# Antibody Fv variants against late endosomal/lysosomal adaptor and MAPK and MTOR activator 5

The target is molluscan late endosomal/lysosomal adaptor and MAPK and MTOR activator 5, possibly one domain of it.

Target sequence (residues unprefixed): MEKSLEKHLEETFKIPGVSGIICTDEQGLCLASKGVSNSNCSGSIASVAQQAEHLRKTSNSPSIYIESENGNLLIGRRENITMAIFKSD

Starting Fv (heavy chain H:, light chain L:, each numbered sequentially): VH: QVQLQQSGPRLVRPSQTLSLTCAISGDSISGNFTAWSWIRQSPSRGLEWLGRTFLRSKWYNDYAVSVKSRITVNPDTSRNQFTLQLNSVTPEDTALYYCAREVFLVYNFVIDYWGQGTLVTVSS VL: QSALTQPASVSGSPGQSITISCTGTSSRMGYFNFVSWYQQHPDKAPKVLLYDDSKRPSGVSSRFSGSKSGNTASLTISGLQAEDQADYHCSSQGSPFTFVFGGGTKLTVL

In silico complex, binder last:
């Protein structure tokens, strides 16, 4: 799991437009990160993903896109891991 | 609406180069979170992903091992197109060829738009 | 040899549920191997039905559902309809995000 997670982050970081990645567990603990200097928001990322499921009654977790002046963020959850992708302008 | 329009010859002789073009409308070939690929389909092998091109610091390619020695996928940003070149073809390269867009959706790529398909026959 | 194994054909009657399997090795069906399903009607390009194992794109009926357990992914079609008669392809994607496909399954609606 740890080795495959690290490889996945390395490959994801190569995707055009990706400037940072944070991965969290169910409780919001940071499991891994790349290209970010501050992972203190991992709890908030996990909480946003969890609450989004309550807003949309689907068989899978919804994808979340957040636009802001400080950059854009894409959040997705798959089973017990939440991944946040920071996008460059 | 994103649309992918294919063109190129439908008959190629053995040992020659198969060359196809895919024109993109409704999107830019240079976009973030996207890649541009070729996939073929034959009765004997089913669907077979061949390779992609995508832009980072420069244009990069990923190719399937089975064709890596013979394939080139080239972008053309001025015409918003990309091409497939497959060298040294044999009758086993006879297939229905598709171009496609790949989009990255958090964990992985999805192939969300396909061209109309071009049946290429390799025969003497 | 195909990296992913699908049954060559399946059949069902209108209104039934059917399941199409897609089996691979552990290197193709792990946590970071993402399964997609494509529907292909005769003489048409494939069209994505499911991605990321079980997610539906906008416009795809909720009658289509997917799962992955162990080394097997499954596509389930509930409330089978005549227009569901088509070929169905699974694919697996890993790092570095290359795609491999199963051999395809022909669904016949009787």
């Amino acid at each position: 799991m740890e080795k495959s997670l690290e490889k996945h982050l390395e490959e994801t970081f190569k995707i055009p437009g990706v400037s940072g990645i944070i991965c969290t567990d169910e409780q919001g603990l940071c499991l891994a990160s790349k290209g970010v200097s501050n992972s203190n928001c991992s709890g908030s990322i996990a909480s946003v993903a969890q609450q989004a499921e309550h807003l949309r009654k689907t068989s899978n977790s919804p994808s979340i896109y957040i636009e802001s002046e400080n950059g854009n963020l894409l959040i997705g959850r798959r089973e017990n891991i939440t991944m946040a992708i920071f996008k460059s302008d | 609406q994103v649309q992918l329009q294919q063109s190129g010859p439908r008959l190629v002789r053995p040992s020659q180069t198969l060359s196809l073009t895919c024109a993109i409308s409704g999107d830019s070939i240079s976009g973030n979170f996207t890649a541009w690929s070729w996939i073929r389909q034959s009765p004997s092998r089913g669907l077979e992903w061949l390779g992609r091109t995508f832009l980072r610091s420069k244009w990069y390619n990923d190719y399937a091992v089975s064709v890596k020695s013979r394939i080139t996928v080239n972008p053309d940003t001025s015409r918003n197109q990309f091409t497939l070149q497959l060298n040294s073809v044999t009758p086993e390269d006879t297939a229905l060829y598709y171009c496609a867009r790949e989009v990255f959706l958090v964990y992985n790529f999805v192939i969300d738009y396909w061209g109309q398909g071009t049946l290429v026959t390799v025969s003497s | 040899q195909s990296a992913l194994t699908q049954p060559a054909s399946v059949s069902g009657s209108p209104g039934q549920s059917i399941t199409i399997s897609c089996t691979g090795t552990s290197s193709r069906m792990g946590y970071f191997n993402f399964v997609s399903w494509y529907q292909q009607h005769p003489d048409k390009a494939p069209k994505v039905l499911l991605y990321d194992d079980s997610k539906r794109p906008s416009g795809v009926s909720s009658r289509f559902s997917g799962s992955k357990s162990g080394n097997t992914a499954s596509l389930t079609i509930s409330g089978l309809q005549a227009e569901d008669q088509a070929d169905y392809h699974c694919s697996s994607q890993g790092s570095p995000f290359t795609f491999v496909f199963g051999g395809g399954t022909k669904l016949t609606v009787l």

All structures and outcomes here are computed predictions, plausible but untested by experiment.

## L:S54->F

L:S54->F is predicted to be neutral. In CDR-L2, serine hydrogen-bonds to target N60, whereas phenylalanine rests against R78 and E79. The new packing may simply offset the lost bond. The starting design remains the current lead.

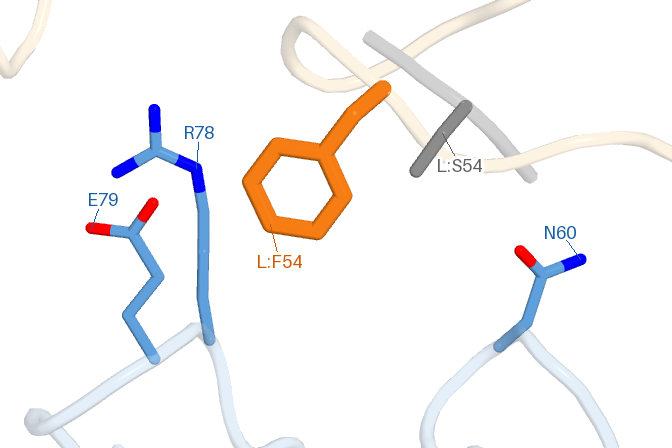
L:S54->F beside target N60, R78 and E79, with the old side chain gray, the new one orange and target residues blue. Dashes in these pictures mark polar contacts in a single prediction; the text goes by what most predictions agree on, which may be fewer bonds.

## L:K55->Y

L:K55->Y comes out level in the prediction and is not kept. Both side chains lie against target N60. H:F104 and H:V106 gain contact with I85, to no evident benefit.

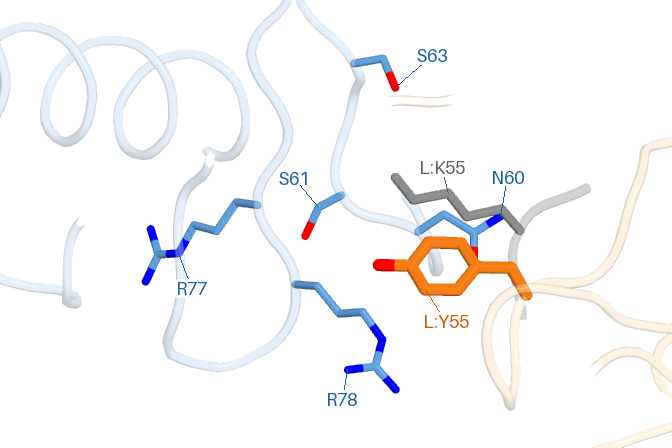
L:K55->Y with target N60, S61, S63, R77 and R78.

## L:N33->P + L:S54->T

L:N33->P + L:S54->T is predicted to be strongly deleterious and is dropped. In the current lead, L:N33 has no stable target contact and L:S54 bonds to N60; the mutant cannot be placed reliably. Since L:S54 tolerates phenylalanine, distortion of CDR-L1 by proline is plausible, but neither mutation is tested alone.

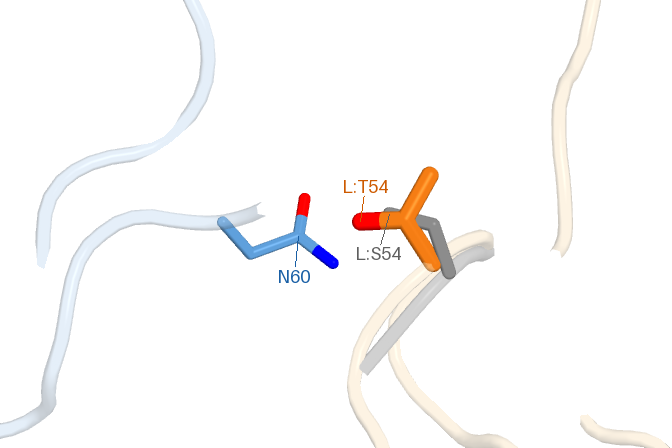
L:S54->T near target N60, with the mutant overlaid on the earlier design's pose.

## H:F33->N

H:F33->N comes out far behind in the prediction. This CDR-H1 phenylalanine covers target P16, G17, V18 and K87, and shares a backbone hydrogen bond with P16. With the smaller, polar asparagine, no dependable binding mode emerges. The ring probably anchors the current lead's pose, and it stays.

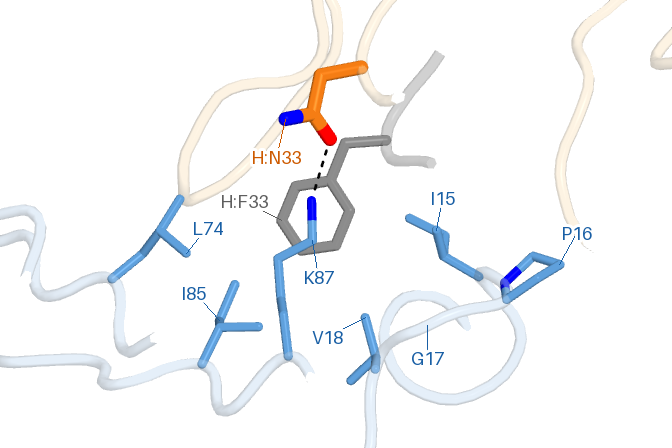
H:F33->N with target residues including P16, G17, V18 and K87.

## H:R56->D + L:Y31->I

The prediction puts H:R56->D + L:Y31->I behind the current lead. H:R56, in CDR-H2, hydrogen-bonds to the backbone of target F13 and I15. L:Y31, in CDR-L1, bonds to R78 and leans on I81. Aspartate reverses a charge and isoleucine cannot form side-chain hydrogen bonds, so either could be responsible. The mutant's placement is uncertain, and neither mutation is kept.

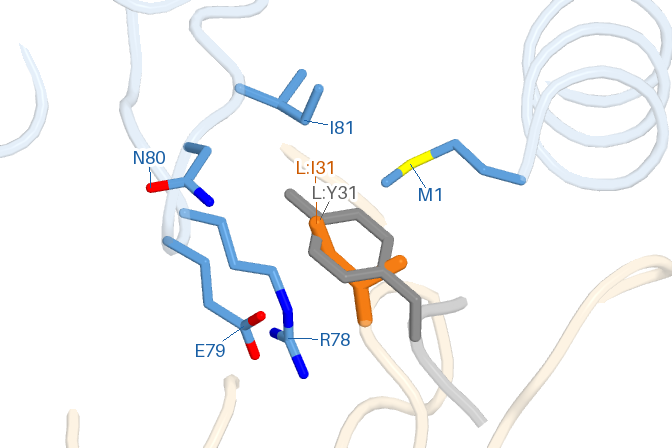
L:Y31->I with target M1, R78, E79, N80 and I81.

## L:K55->H

L:K55->H is neutral in the prediction, leaving the current lead unchanged. Histidine meets target N60 as lysine and tyrosine do, suggesting that this contact needs no particular charge.

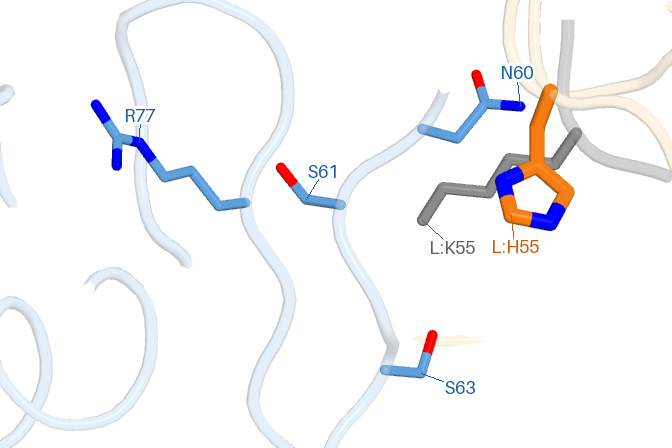
L:K55->H with target N60, S61, S63 and R77.

## H:Y107->F + L:P96->N

H:Y107->F + L:P96->N comes out ahead in the prediction and becomes the current lead. In CDR-H3, tyrosine contacts target R78 and M83 and hydrogen-bonds to the I81 backbone. Phenylalanine gives up that bond, keeps its backbone bond to target H8, and extends its packing to G76, R77 and I81. Losing the hydroxyl may let the ring settle against these strands.

In CDR-L3, proline only grazes target E11, while asparagine bonds to it through the backbone, plausibly using the amide hydrogen that proline lacks. L:Y31 also gains a bond to N80, and L:F32 reaches I81. The two mutations' contributions cannot be separated.

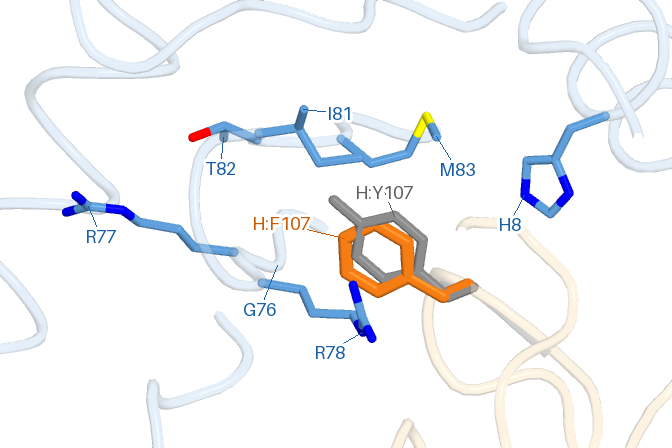
H:Y107->F among target residues including H8, G76, R77, R78, I81 and M83.

## H:F104->V + L:S27->M

H:F104->V + L:S27->M is predicted to be deleterious and is set aside. The CDR-H3 phenylalanine sits on target I15 and I85, whereas valine merely brushes L74 and K87. L:S27 and its replacement both skim M1. H:F107 loses I81, and L:Y31 loses its bond to N80. Reduced hydrophobic coverage is a likely cause, though the methionine may contribute.

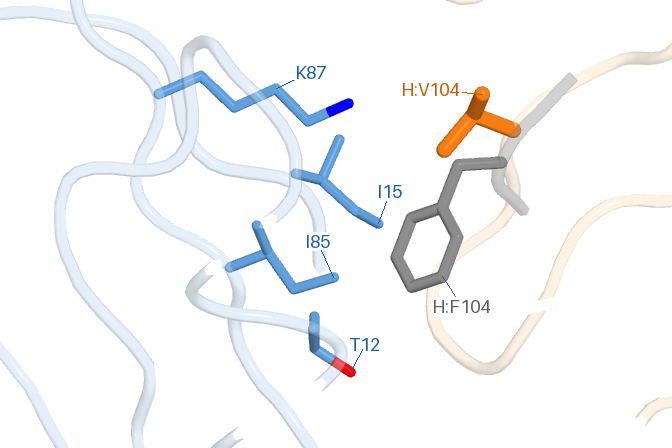
H:F104->V with target T12, I15, I85 and K87.

## H:F33->Y + H:F104->I

H:F33->Y + H:F104->I ties with the current lead in the prediction and is not adopted. H:F33, which by now touches only target K87, becomes a tyrosine lying on Y65 and L74. Isoleucine gives up the I15 and I85 contacts of H:F104 and scarcely reaches Y65. Several light-chain contacts also shift. Gains and losses may cancel, so this does not show that the H:F104 ring is dispensable by itself.

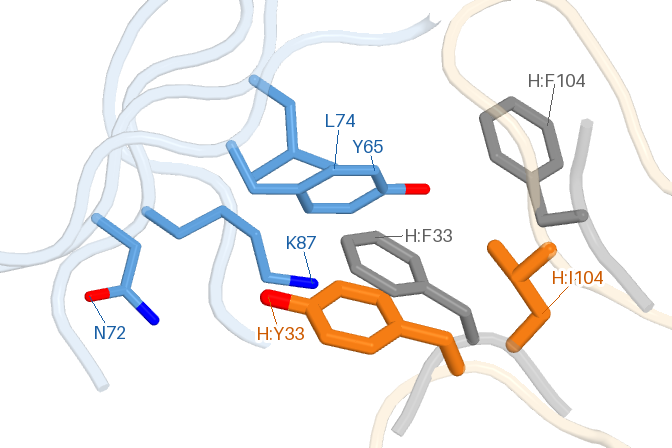
H:F33->Y + H:F104->I near target Y65, N72, L74 and K87, with the old binder overlaid on the new pose.

## H:F33->S + L:Y31->R

H:F33->S + L:Y31->R is predicted to be beneficial, and both mutations enter the current lead. Serine loses target K87 and finds no lasting partner. Arginine keeps the backbone bond to E2 and the packing on I81, and trades a hydrogen bond to N80 for a salt bridge with E79.

Charge pairing is an attractive explanation, though no mutant isolates it. Losing the H:F33 ring may be affordable here, unlike in H:F33->N, because most of its original contacts have already gone.

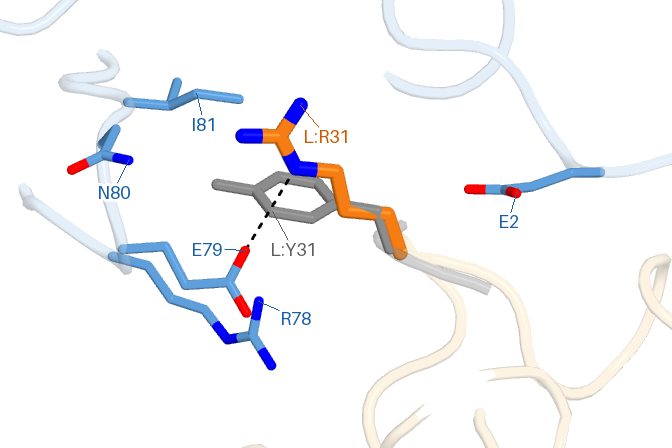
L:Y31->R with target E2, R78, E79, N80 and I81.

## H:S30->T + L:N96->G

H:S30->T + L:N96->G falls far behind in the prediction and is discarded. Neither H:S30 nor its replacement holds a target contact, and glycine retains the backbone bond to E11. L:K55 and L:S95 even gain hydrogen bonds, so the contacts do not explain the result. Glycine might loosen CDR-L3, but the threonine cannot be excluded.

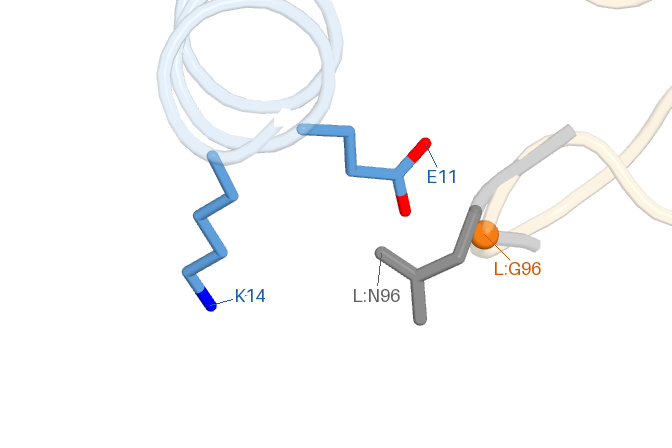
L:N96->G with target E11 and K14.

## H:F107->E

The predicted effect of H:F107->E is strongly deleterious, so phenylalanine stays. Its ring lies across target G76, R77, R78 and M83, while the glutamate mutant has no trustworthy pose. Despite the nearby arginines, this site appears to prefer a broad nonpolar face to a carboxylate that is costly to bury.

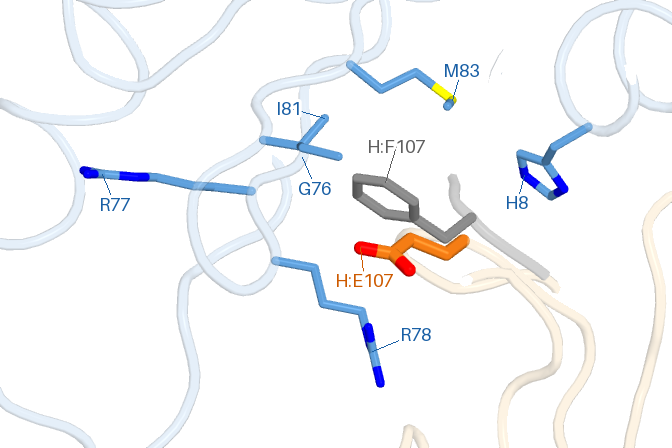
H:F107->E overlaid on the earlier design's pose, with target H8, G76, R77, R78, I81 and M83.

## L:R28->N

With L:R28->N, the mutant comes out ahead in the prediction and takes over as the current lead. Neither residue makes a persistent target contact. Nearby in CDR-L1, L:R31 exchanges its backbone bond to E2 for a salt bridge, while H:R56 loses P16 and H:V106 loses M83. The benefit seems indirect: removing a neighbouring positive charge may help position L:R31.

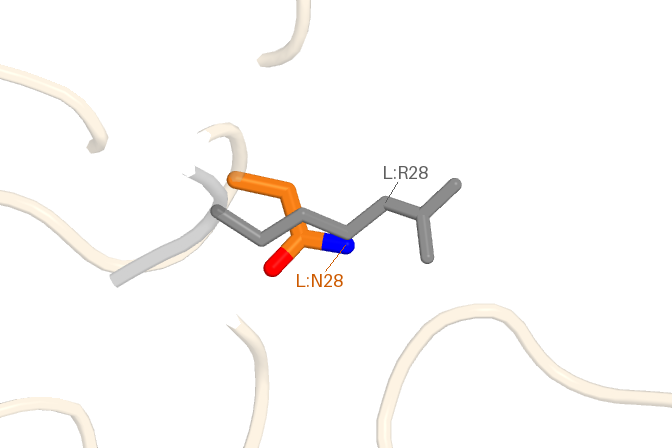
L:R28->N, with no target residue close enough to draw.

## H:R56->S

H:R56->S is deleterious in the prediction and is not carried forward. Arginine now sits near the like-charged target K87, whereas serine contacts P16 and hydrogen-bonds to its backbone and to D89. That looks favorable locally, but L:R31 loses I81 and L:N96 loses its bond to E11. These distant losses may outweigh the gain.

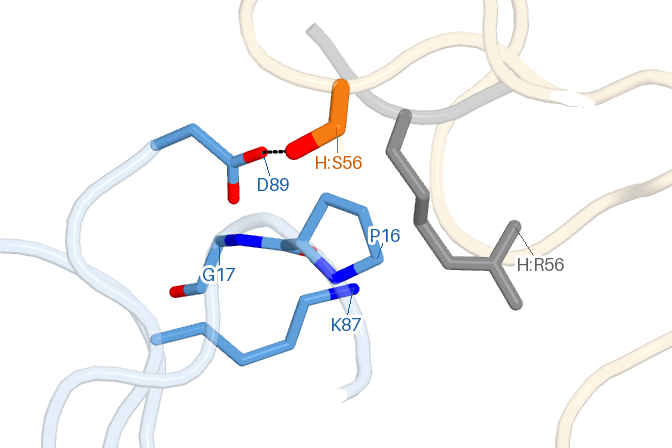
H:R56->S with target P16, G17, K87 and D89.

## L:S95->T

L:S95->T lands far behind the current lead in the prediction. Serine lightly touches target K7 and E11, and threonine only E11. H:N32 gains a bond to E67, but the L:R31 contact with I81 and the L:N96 bond to E11 again disappear. The added methyl group may disturb the shape of CDR-L3.

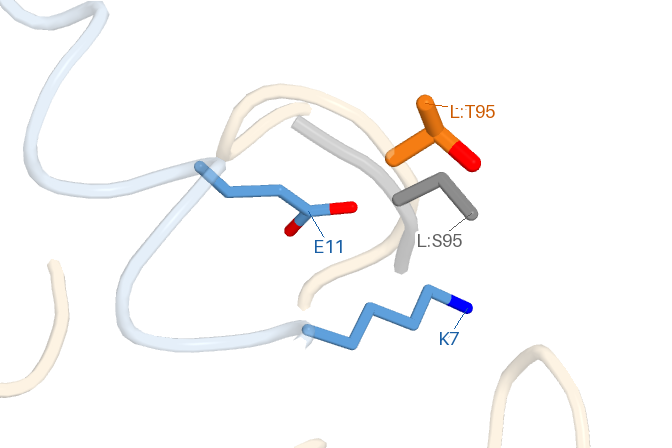
L:S95->T with target K7 and E11.

## H:F33->S + H:Y107->F + L:R28->N + L:Y31->R + L:P96->N

The best design of the series carries these five mutations. It comes out far ahead of the start in the prediction, with a confidently modelled interface.

Final Fv: VH: QVQLQQSGPRLVRPSQTLSLTCAISGDSISGNSTAWSWIRQSPSRGLEWLGRTFLRSKWYNDYAVSVKSRITVNPDTSRNQFTLQLNSVTPEDTALYYCAREVFLVFNFVIDYWGQGTLVTVSS VL: QSALTQPASVSGSPGQSITISCTGTSSNMGRFNFVSWYQQHPDKAPKVLLYDDSKRPSGVSSRFSGSKSGNTASLTISGLQAEDQADYHCSSQGSNFTFVFGGGTKLTVL

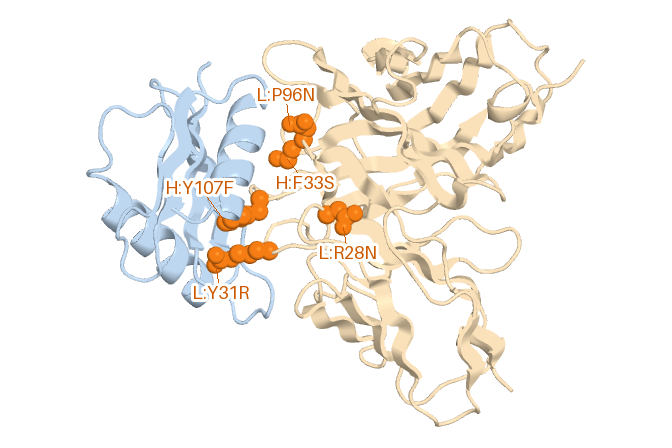
The whole final complex, with the target pale blue, the binder pale orange and side chains that differ from the start as orange spheres.

## What the target wants from a binder

The predictions favor a hydrophobic CDR-H3 against the target's strands. H:F104 covers I15, L74 and I85, H:V106 meets I75, G76 and I85, and H:F107 spans G76 to R78, I81 and M83. The aromatic L:F32 and L:F97 cover the target helix around H8.

Around this core, they favor complementary polar groups: positive L:R31 pairing with target E2 and E79, negative L:D52 with R78, and the L:N96 backbone bonding to E11. Asparagine is preferred to arginine at L:28, outside the contact surface. L:54 and L:55 tolerate the single mutations tried, while the need for a ring at H:33 appears to depend on the pose.

The predictions disfavor glutamate at H:107, threonine at L:95 and serine at H:56. Proline at L:33, glycine at L:96, valine at H:104, aspartate at H:56 and isoleucine at L:31 are also suspect, though each appears only alongside another mutation.